# A minibinder at the sheet edge of glycerate kinase

The starting design was an 81-residue minibinder modelled against glycerate kinase from Paracoccus. Every structure and change in binding described here was computationally predicted rather than measured.

Target sequence, possibly a single domain of the enzyme: MKKRQLLARADLVITAEGALDGQSPYGKVPCEVARRAEALGVPTVALAGTIGKGARQTYEHGIAAYASIMRRPCSLGKAIDEGGKLLRAAAENTMRMLLVGQRLAWRARDA

Starting design: MRRRPAGIEIESDGDSLFISVDEIPSPEERARAVEEVLRRIRGRRAREVVIRTPDFELELVGSRNEDLLELARAALAVLAR

A model of the two together, with the target as the first chain:
Amino acid sequence: MKKRQLLARADLVITAEGALDGQSPYGKVPCEVARRAEALGVPTVALAGTIGKGARQTYEHGIAAYASIMRRPCSLGKAIDEGGKLLRAAAENTMRMLLVGQRLAWRARDA
Amino acid sequence: MRRRPAGIEIESDGDSLFISVDEIPSPEERARAVEEVLRRIRGRRAREVVIRTPDFELELVGSRNEDLLELARAALAVLAR
């Protein structure tokens, strides 16, 4: 199956990145994926280890929403050691929030 | 509506992995199927994972294979119940 056809069929993209900031739109693979998905009407949510200066600019480049996986500031060593668990927890919470949004959309349609 | 006894099917196409999730008869079968999906992602070093349910299609993209594993684990924990 071609990648283009795959994106056309998805309802949502979730990406994981080390950082999201004002440089993310320029040549980074996650924003390239996000722009292609947006062109096909598919929203992208980005989860990142850090959210840096200028991250809001990614809204103009196909990222519909973003969040840090970090719950609070911590040492670099701790962030590396626990990064996978933090990403898993953030992704699960993201999925749960999206399902809440889906229920809201269904309720509005039934009204 | 289509029903399938196993509940999870896995297909590969290049560096992408496609997982179809449907009704799974038991928690034990679900746990086993989820672990197989994760093993496939790790072993093939997939760059993309697509998870399909009857109502929803989700694409996961990670800069590292380990990130993709965690995204898939989280998504399946919610979607494959």
């Amino acid at each position: 199956m071609k990648k283009r056809q795959l994106l056309a069929r998805a309802d949502l993209v979730i990406t994981a990145e080390g950082a999201l900031d004002g440089q993310s739109p320029y040549g980074k693979v996650p924003c390239e994926v996000a722009r292609r998905a947006e062109a096909l009407g598919v929203p992208t949510v980005a989860l990142a280890g850090t959210i840096g200066k200028g991250a809001r600019q990614t809204y103009e480049h196909g990222i519909a929403a973003y969040a840090s996986i970090m719950r609070r500031p911590c040492s670099l060593g701790k962030a590396i050691d626990e990064g996978g668990k933090l990403l898993r927890a953030a992704a699960e919470n993201t999925m749960r929030m999206l399902l809440v949004g889906q229920r809201l959309a269904w309720r509005a349609r039934d009204a | 509506m289509r029903r399938r006894p196993a509940g999870i099917e896995i297909e590969s196409d290049g560096d992408s992995l496609f997982i179809s999730v449907d009704e799974i008869p038991s928690p034990e079968e679900r746990a086993r199927a989820v672990e197989e999906v994760l093993r496939r992602i790790r072993g093939r070093r997939a760059r993309e994972v697509v998870i399909r349910t009857p109502d929803f299609e989700l694409e996961l993209v990670g800069s590292r294979n380990e990130d993709l594993l965690e995204l898939a684990r989280a998504a399946l924990a919610v979607l494959a119940r």

The binder's fourth strand lay alongside a target strand, with E57, E59 and V61 making backbone hydrogen bonds to target D11, L12, I14 and A16. Its second helix rested on the target helix that carries L87, R88 and M95.

Each candidate carried more than one replacement and was compared with the working design, the best obtained up to that point.

## The paired strand and its neighboring helix

The first candidate combined E57Y with S63M and was disfavored by the calculation. Tyrosine kept the glutamate's contacts with target R9, A10 and D11 but lacked its backbone hydrogen bond to L12. In the binder's loop, serine had grazed target A16 and E17, whereas methionine grazed only A16. Neither small difference clearly explained the result.

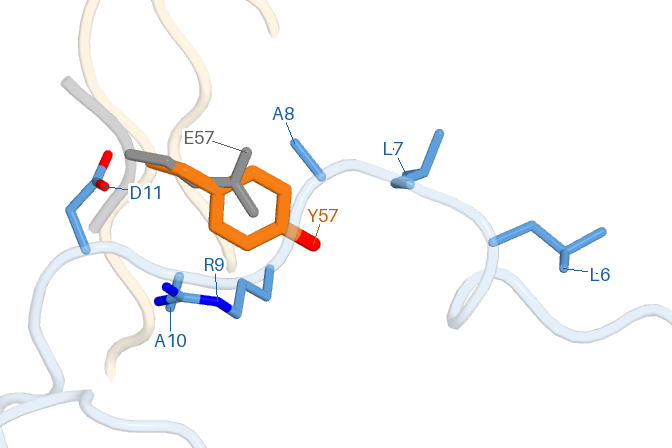
E57Y beside target R9, A10 and D11, with the old side chain in gray, the new one in orange and target residues in blue. Dashes in these pictures mark polar contacts in a single prediction; the text follows the consensus of the predictions, so the two can differ.

With L60V and L79S, predicted affinity decreased sharply. The leucines had rested against target I14 and M95, respectively; valine scarcely reached I14, and serine made no lasting contact. Binder F56 also shifted from target D11 and L12 toward M95. Shortening both side chains probably left the nonpolar interface underfilled.

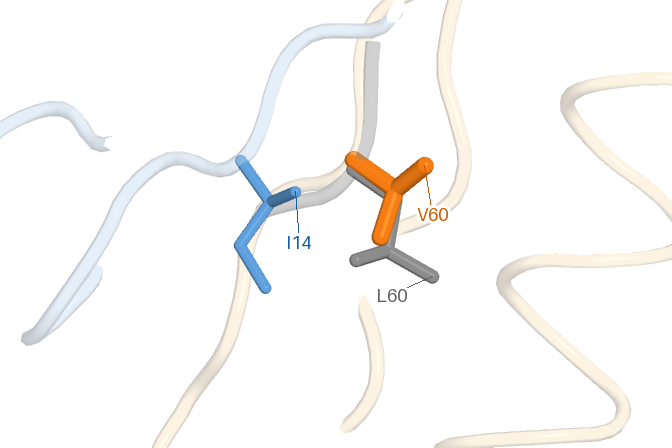
L60V next to target I14.

The pair E48D and L71N was strongly disfavored by the calculation. Binder position 48 made no steady contact with either side chain. Binder L71, however, had nestled against target A16 and L87, and asparagine only skimmed these and their neighbors. A polar amide in such hydrophobic surroundings was the likelier cause.

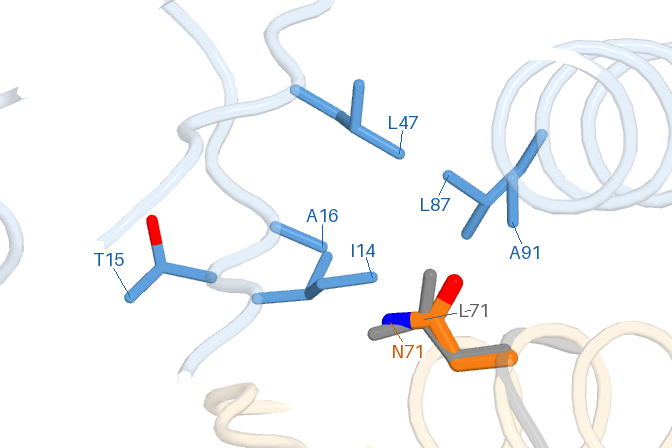
L71N among target I14, A16, L47, L87 and A91.

Combining V61N, D67W, E70L and V78K caused a large decrease in predicted affinity. Asparagine preserved the strand pairing but exchanged target V33 for T15, while tryptophan added contacts with target E17 and G18. Leucine gave up the salt bridge to target R88, and lysine brought a positive charge near target R96. Poorer electrostatics and the loss of a nonpolar contact may have outweighed the added surface.

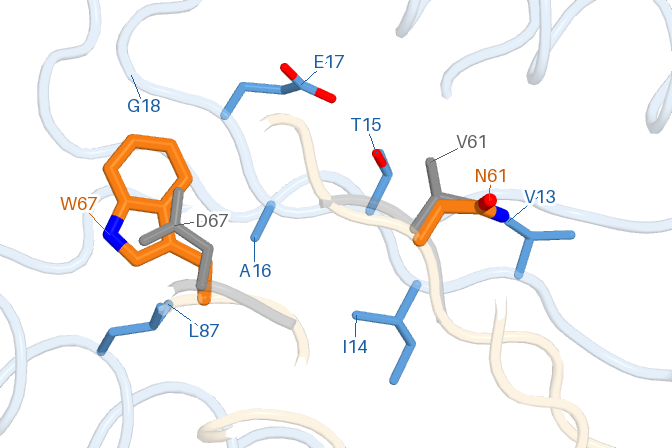
V61N and D67W with target T15, A16, E17, G18 and L87.

The pair L60R and E70K was heavily disfavored by the calculation, which could not place this binder reliably. Previously, binder L60 had covered target I14 and binder E70 had paired with target R88. Burying an arginine and setting a lysine beside R88 could both be costly, although no new contacts were available to check either idea.

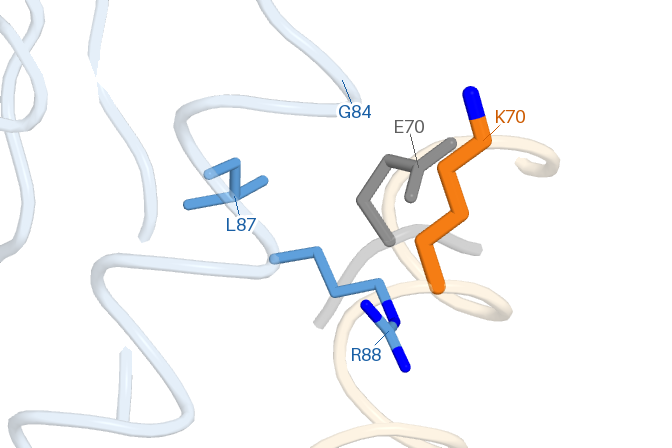
E70K with target G84, L87 and R88.

## Around the target's arginines

When E57K and A74G were made in the starting design, predicted affinity increased. Lysine retained the strand pairing, left target R9 and formed a hydrogen bond to the backbone of target L6. Glycine only brushed target R88, A91 and E92, where alanine had packed, but binder A77 now met E92. The new hydrogen bond or a reseated helix might have been responsible. This candidate became the working design.

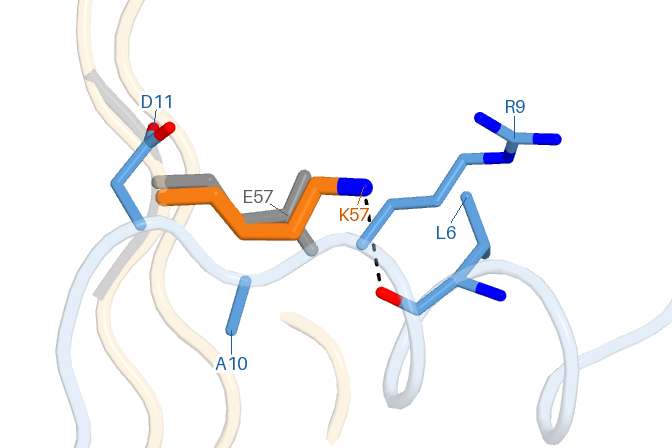
E57K near target L6, R9, A10 and D11.

Introducing E70Q and R73Q left predicted affinity essentially unchanged. Both glutamines still touched target R88, but the salt bridge from binder E70 and the repulsion from binder R73 disappeared together. The effects may have cancelled, and neither replacement was kept.

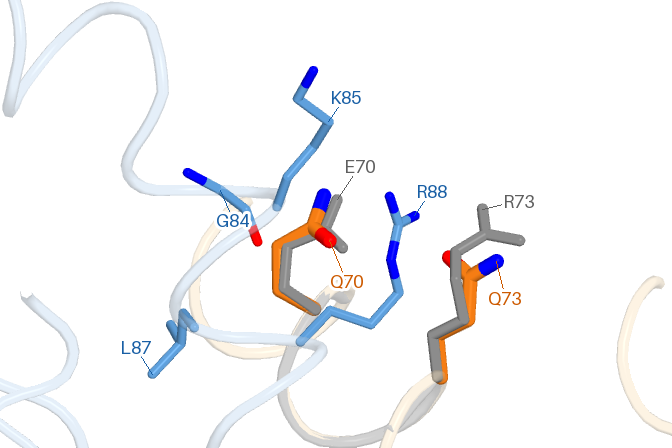
E70Q and R73Q facing target G84, K85, L87 and R88.

A candidate bearing K57Q, E59L, V61I and G62A was favored by the calculation. Leucine preserved the glutamate's backbone bonds and contact with target V13, and also reached target L6 and L7. Binder F18 and E48 joined it against L6, with E48 forming a salt bridge to target K3. Glutamine regained target R9 but lost hydrogen bonds to L6 and L12, while binder positions 61 and 62 kept their contacts. The enlarged hydrophobic cluster was a plausible source of the gain, though no replacement was tested alone. All four were carried forward.

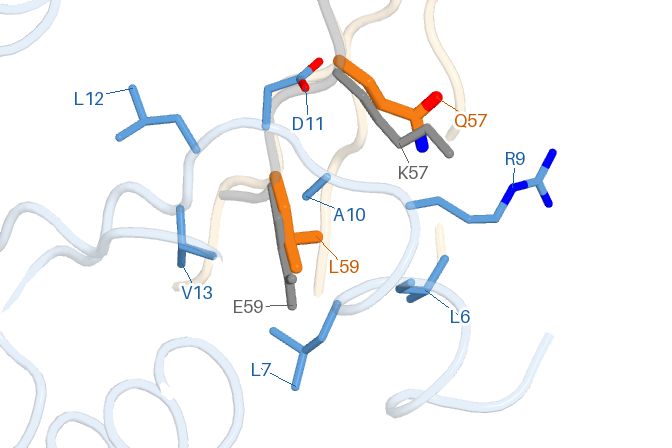
K57Q and E59L with target L6, L7, R9, A10 and V13.

The combination of L58I and E70Y was neither favored nor disfavored by the calculation, so the working design stood. Isoleucine met target L12, I14 and M95 just as leucine had. Tyrosine lay on target G84, L87 and R88 like the glutamate, which showed no salt bridge in this comparison. Both positions appeared to accept some change of shape.

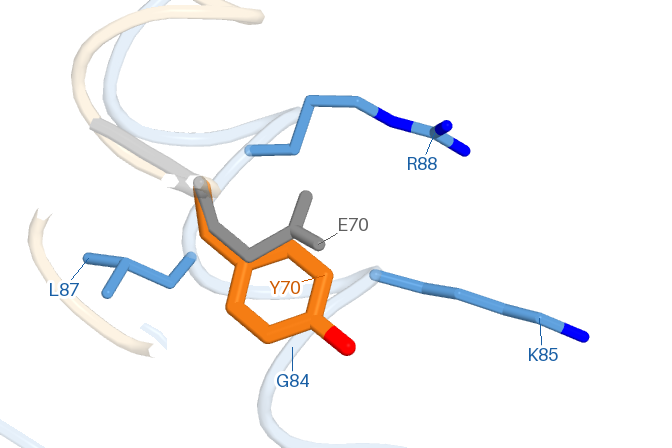
E70Y against target G84, K85, L87 and R88.

With A46I and R81Q, predicted affinity rose, and both entered the working design. Binder position 46 had no stable contact before or after. At the binder's C terminus, arginine had sat near the like charge of target R96, which the neutral glutamine touched lightly. Relief of repulsion was the simplest reading, although an indirect contribution from the isoleucine remained possible.

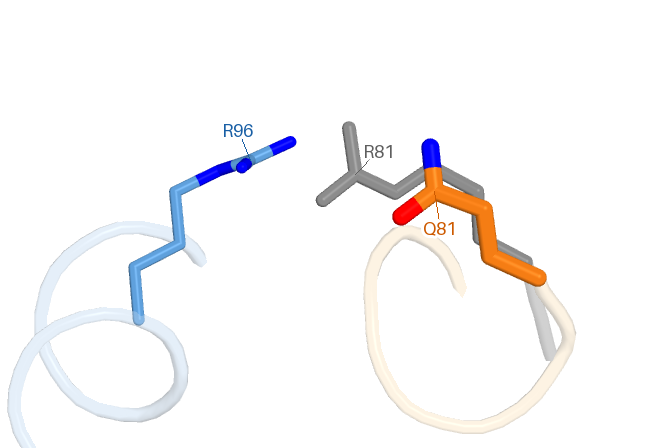
R81Q beside target R96.

## The surface around target A16 and L87

Together, E70V and A77G lowered predicted affinity. Valine stayed against target G84, L87 and R88 but could not reproduce the salt bridge that glutamate made here. Glycine lost alanine's contact with target E92. Since two earlier candidates had replaced binder E70 without a net penalty, the glycine may have mattered more, or the helix may have suffered from two residues of low helical propensity.

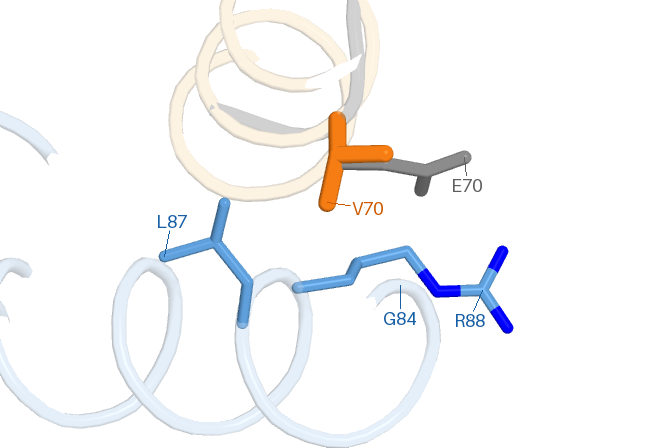
E70V opposite target G84, L87 and R88.

The candidate with G14D and L71F was disfavored by the calculation. Binder position 14 made no steady contact in either form. Phenylalanine kept target A16 and reached I14, L47 and A91, but lost leucine's contact with L87. Binder F56 and V78 also parted from target L12 and L99, respectively, suggesting that the ring was accommodated at the expense of packing elsewhere.

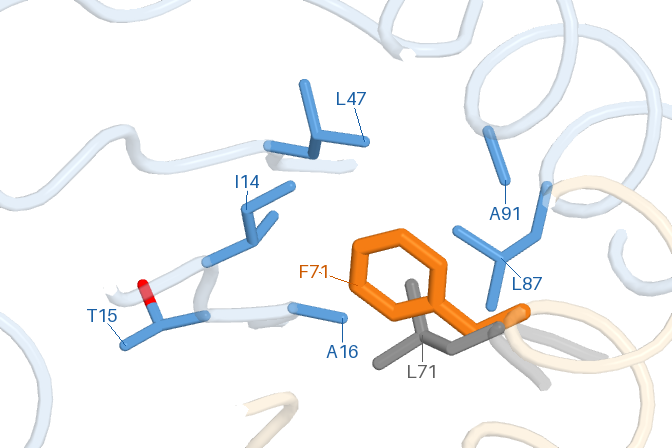
L71F among target I14, A16, L47, L87 and A91.

With A62I and D67E, predicted affinity fell steeply. Isoleucine pressed on target A16, which alanine had only grazed, and glutamate kept aspartate's contact with target L87. Meanwhile, binder L71 moved from target A16 to I14, binder E70 lost target L87, binder F56 lost target M95, and binder R52 approached the like charge of target R9. The bulkier loop residue may have wedged the binder out of position.

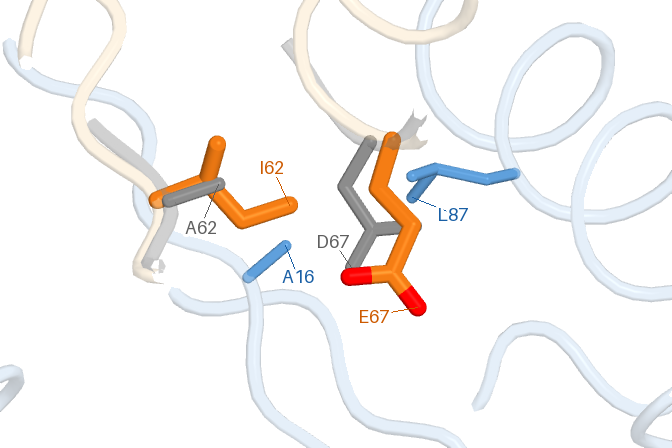
A62I and D67E with target A16 and L87.

## The nonpolar seam between strand and helix

The replacements F56L and L58I made no appreciable difference to predicted affinity and were not retained. Leucine kept phenylalanine's contact with target D11 but not those with L12 and M95. Isoleucine held on to target L12 and I14 and added M95, perhaps compensating for its smaller neighbor.

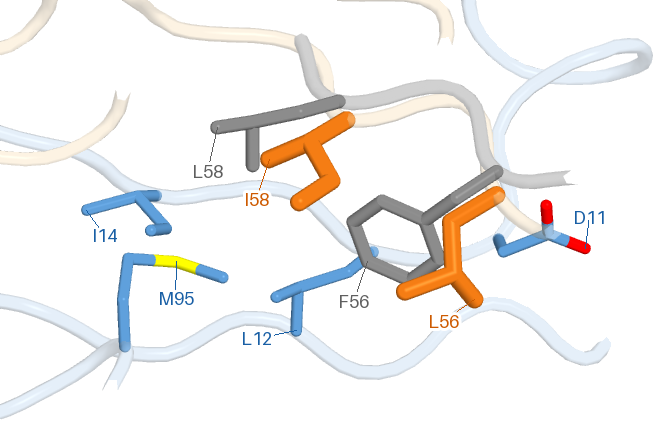
F56L and L58I beside target D11, L12, I14 and M95.

Pairing F56V with Q81I decreased predicted affinity. Valine likewise touched only target D11, isoleucine lost glutamine's light contact with target R96, and binder L79 came away from target M95. This time no new contact covered M95, which could explain why shrinking binder position 56 was less well tolerated.

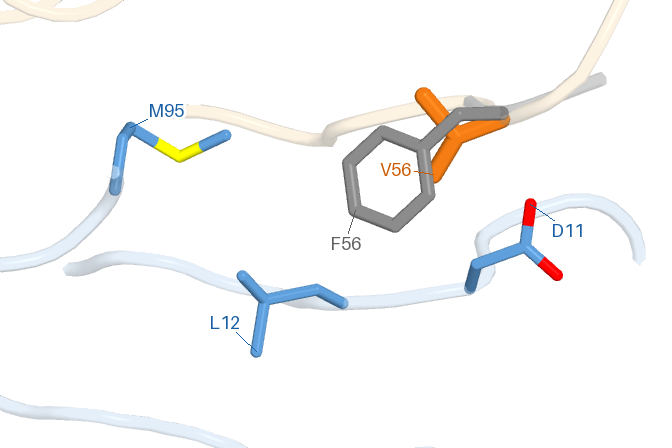
F56V with target D11, L12 and M95.

The combination of D13V, L58M, L59N and A75F was disfavored by the calculation. Methionine added target M95, and phenylalanine packed against target I14, A91, T94 and M95, where alanine had made little contact. Binder position 13 remained peripheral. Asparagine kept the strand pairing but traded leucine's packing on target L6, L7 and V13 for contact with A10 and a hydrogen bond to the L6 backbone. The result was consistent with a need for a hydrophobic residue at binder position 59, without isolating it.

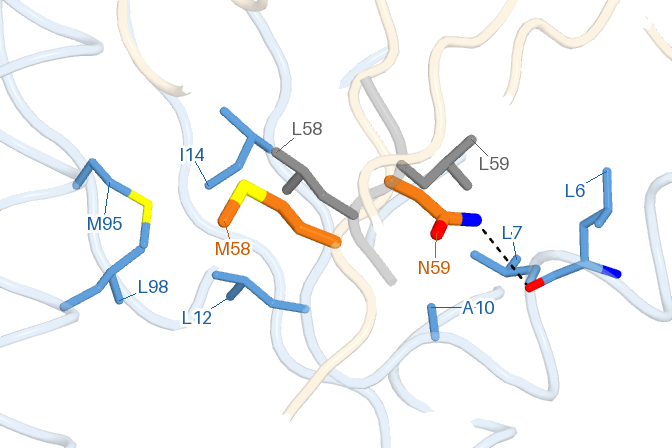
L58M and L59N near target L6, L7, A10, L12, I14 and M95.

For E48W, L60W, L71M and G74Y, predicted affinity dropped greatly, and no dependable bound arrangement emerged. In the working design, binder E48 had paired with target K3, the two leucines had covered target I14, A16 and L87, and the glycine had skimmed the target helix. Three large aromatic groups probably overcrowded this surface, but there were no new contacts to confirm it.

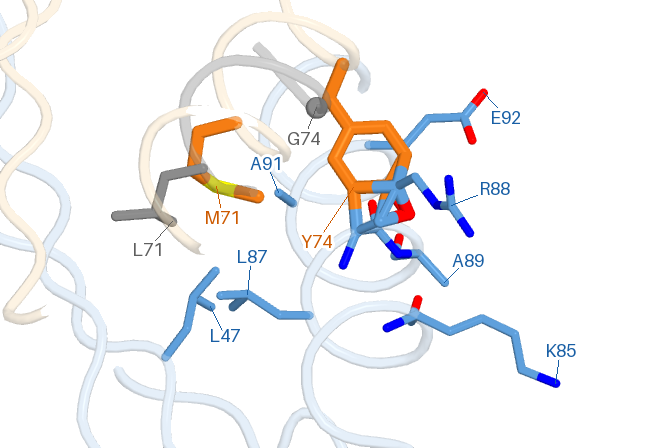
L71M and G74Y with target L47, L87, R88, A91 and E92.

## The interface as a whole

The best design was the working design established by A46I and R81Q. It differed from the start by A46I, E57Q, E59L, V61I, G62A, A74G and R81Q. Its predicted affinity was far higher than the starting design's, and its interface was modelled with confidence.

Final design: MRRRPAGIEIESDGDSLFISVDEIPSPEERARAVEEVLRRIRGRRIREVVIRTPDFQLLLIASRNEDLLELARGALAVLAQ

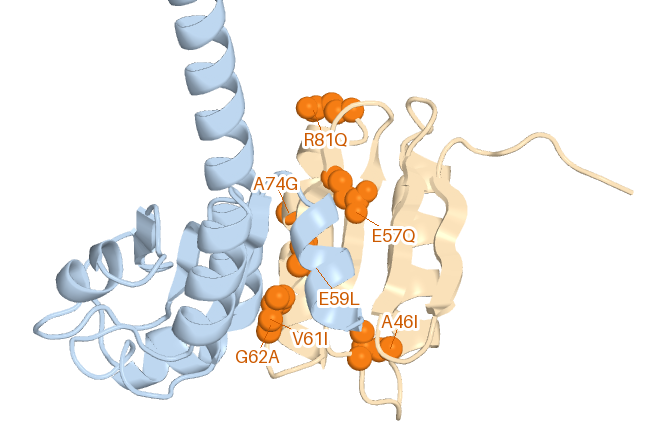
The final complex, with the target in pale blue, the binder in pale orange and side chains that differ from the start as orange spheres.

The predictions favored a binder strand that paired through positions 57, 59 and 61 with the target backbone from D11 to A16, supported by nonpolar side chains on both faces. On one face, binder L59 covered target L6, L7 and V13, aided by binder F18 and E48, while valine or isoleucine at 61 met target V33. On the other, binder F56, L58, L60, L71 and L79 covered target L12, I14, A16, L87 and M95. Binder position 58 accepted isoleucine, but every candidate that replaced L60 or L71 was disfavored, always in the company of other replacements.

Around this core, the calculation favored small residues at binder positions 62 and 74, alanine at 77 and neutral glutamine at 81, while the salt bridge from position 70 appeared dispensable. The features it suggested avoiding were polar or shortened side chains in the hydrophobic seam, extra bulk where the chains already lay close, and added positive charge near target R88 and R96.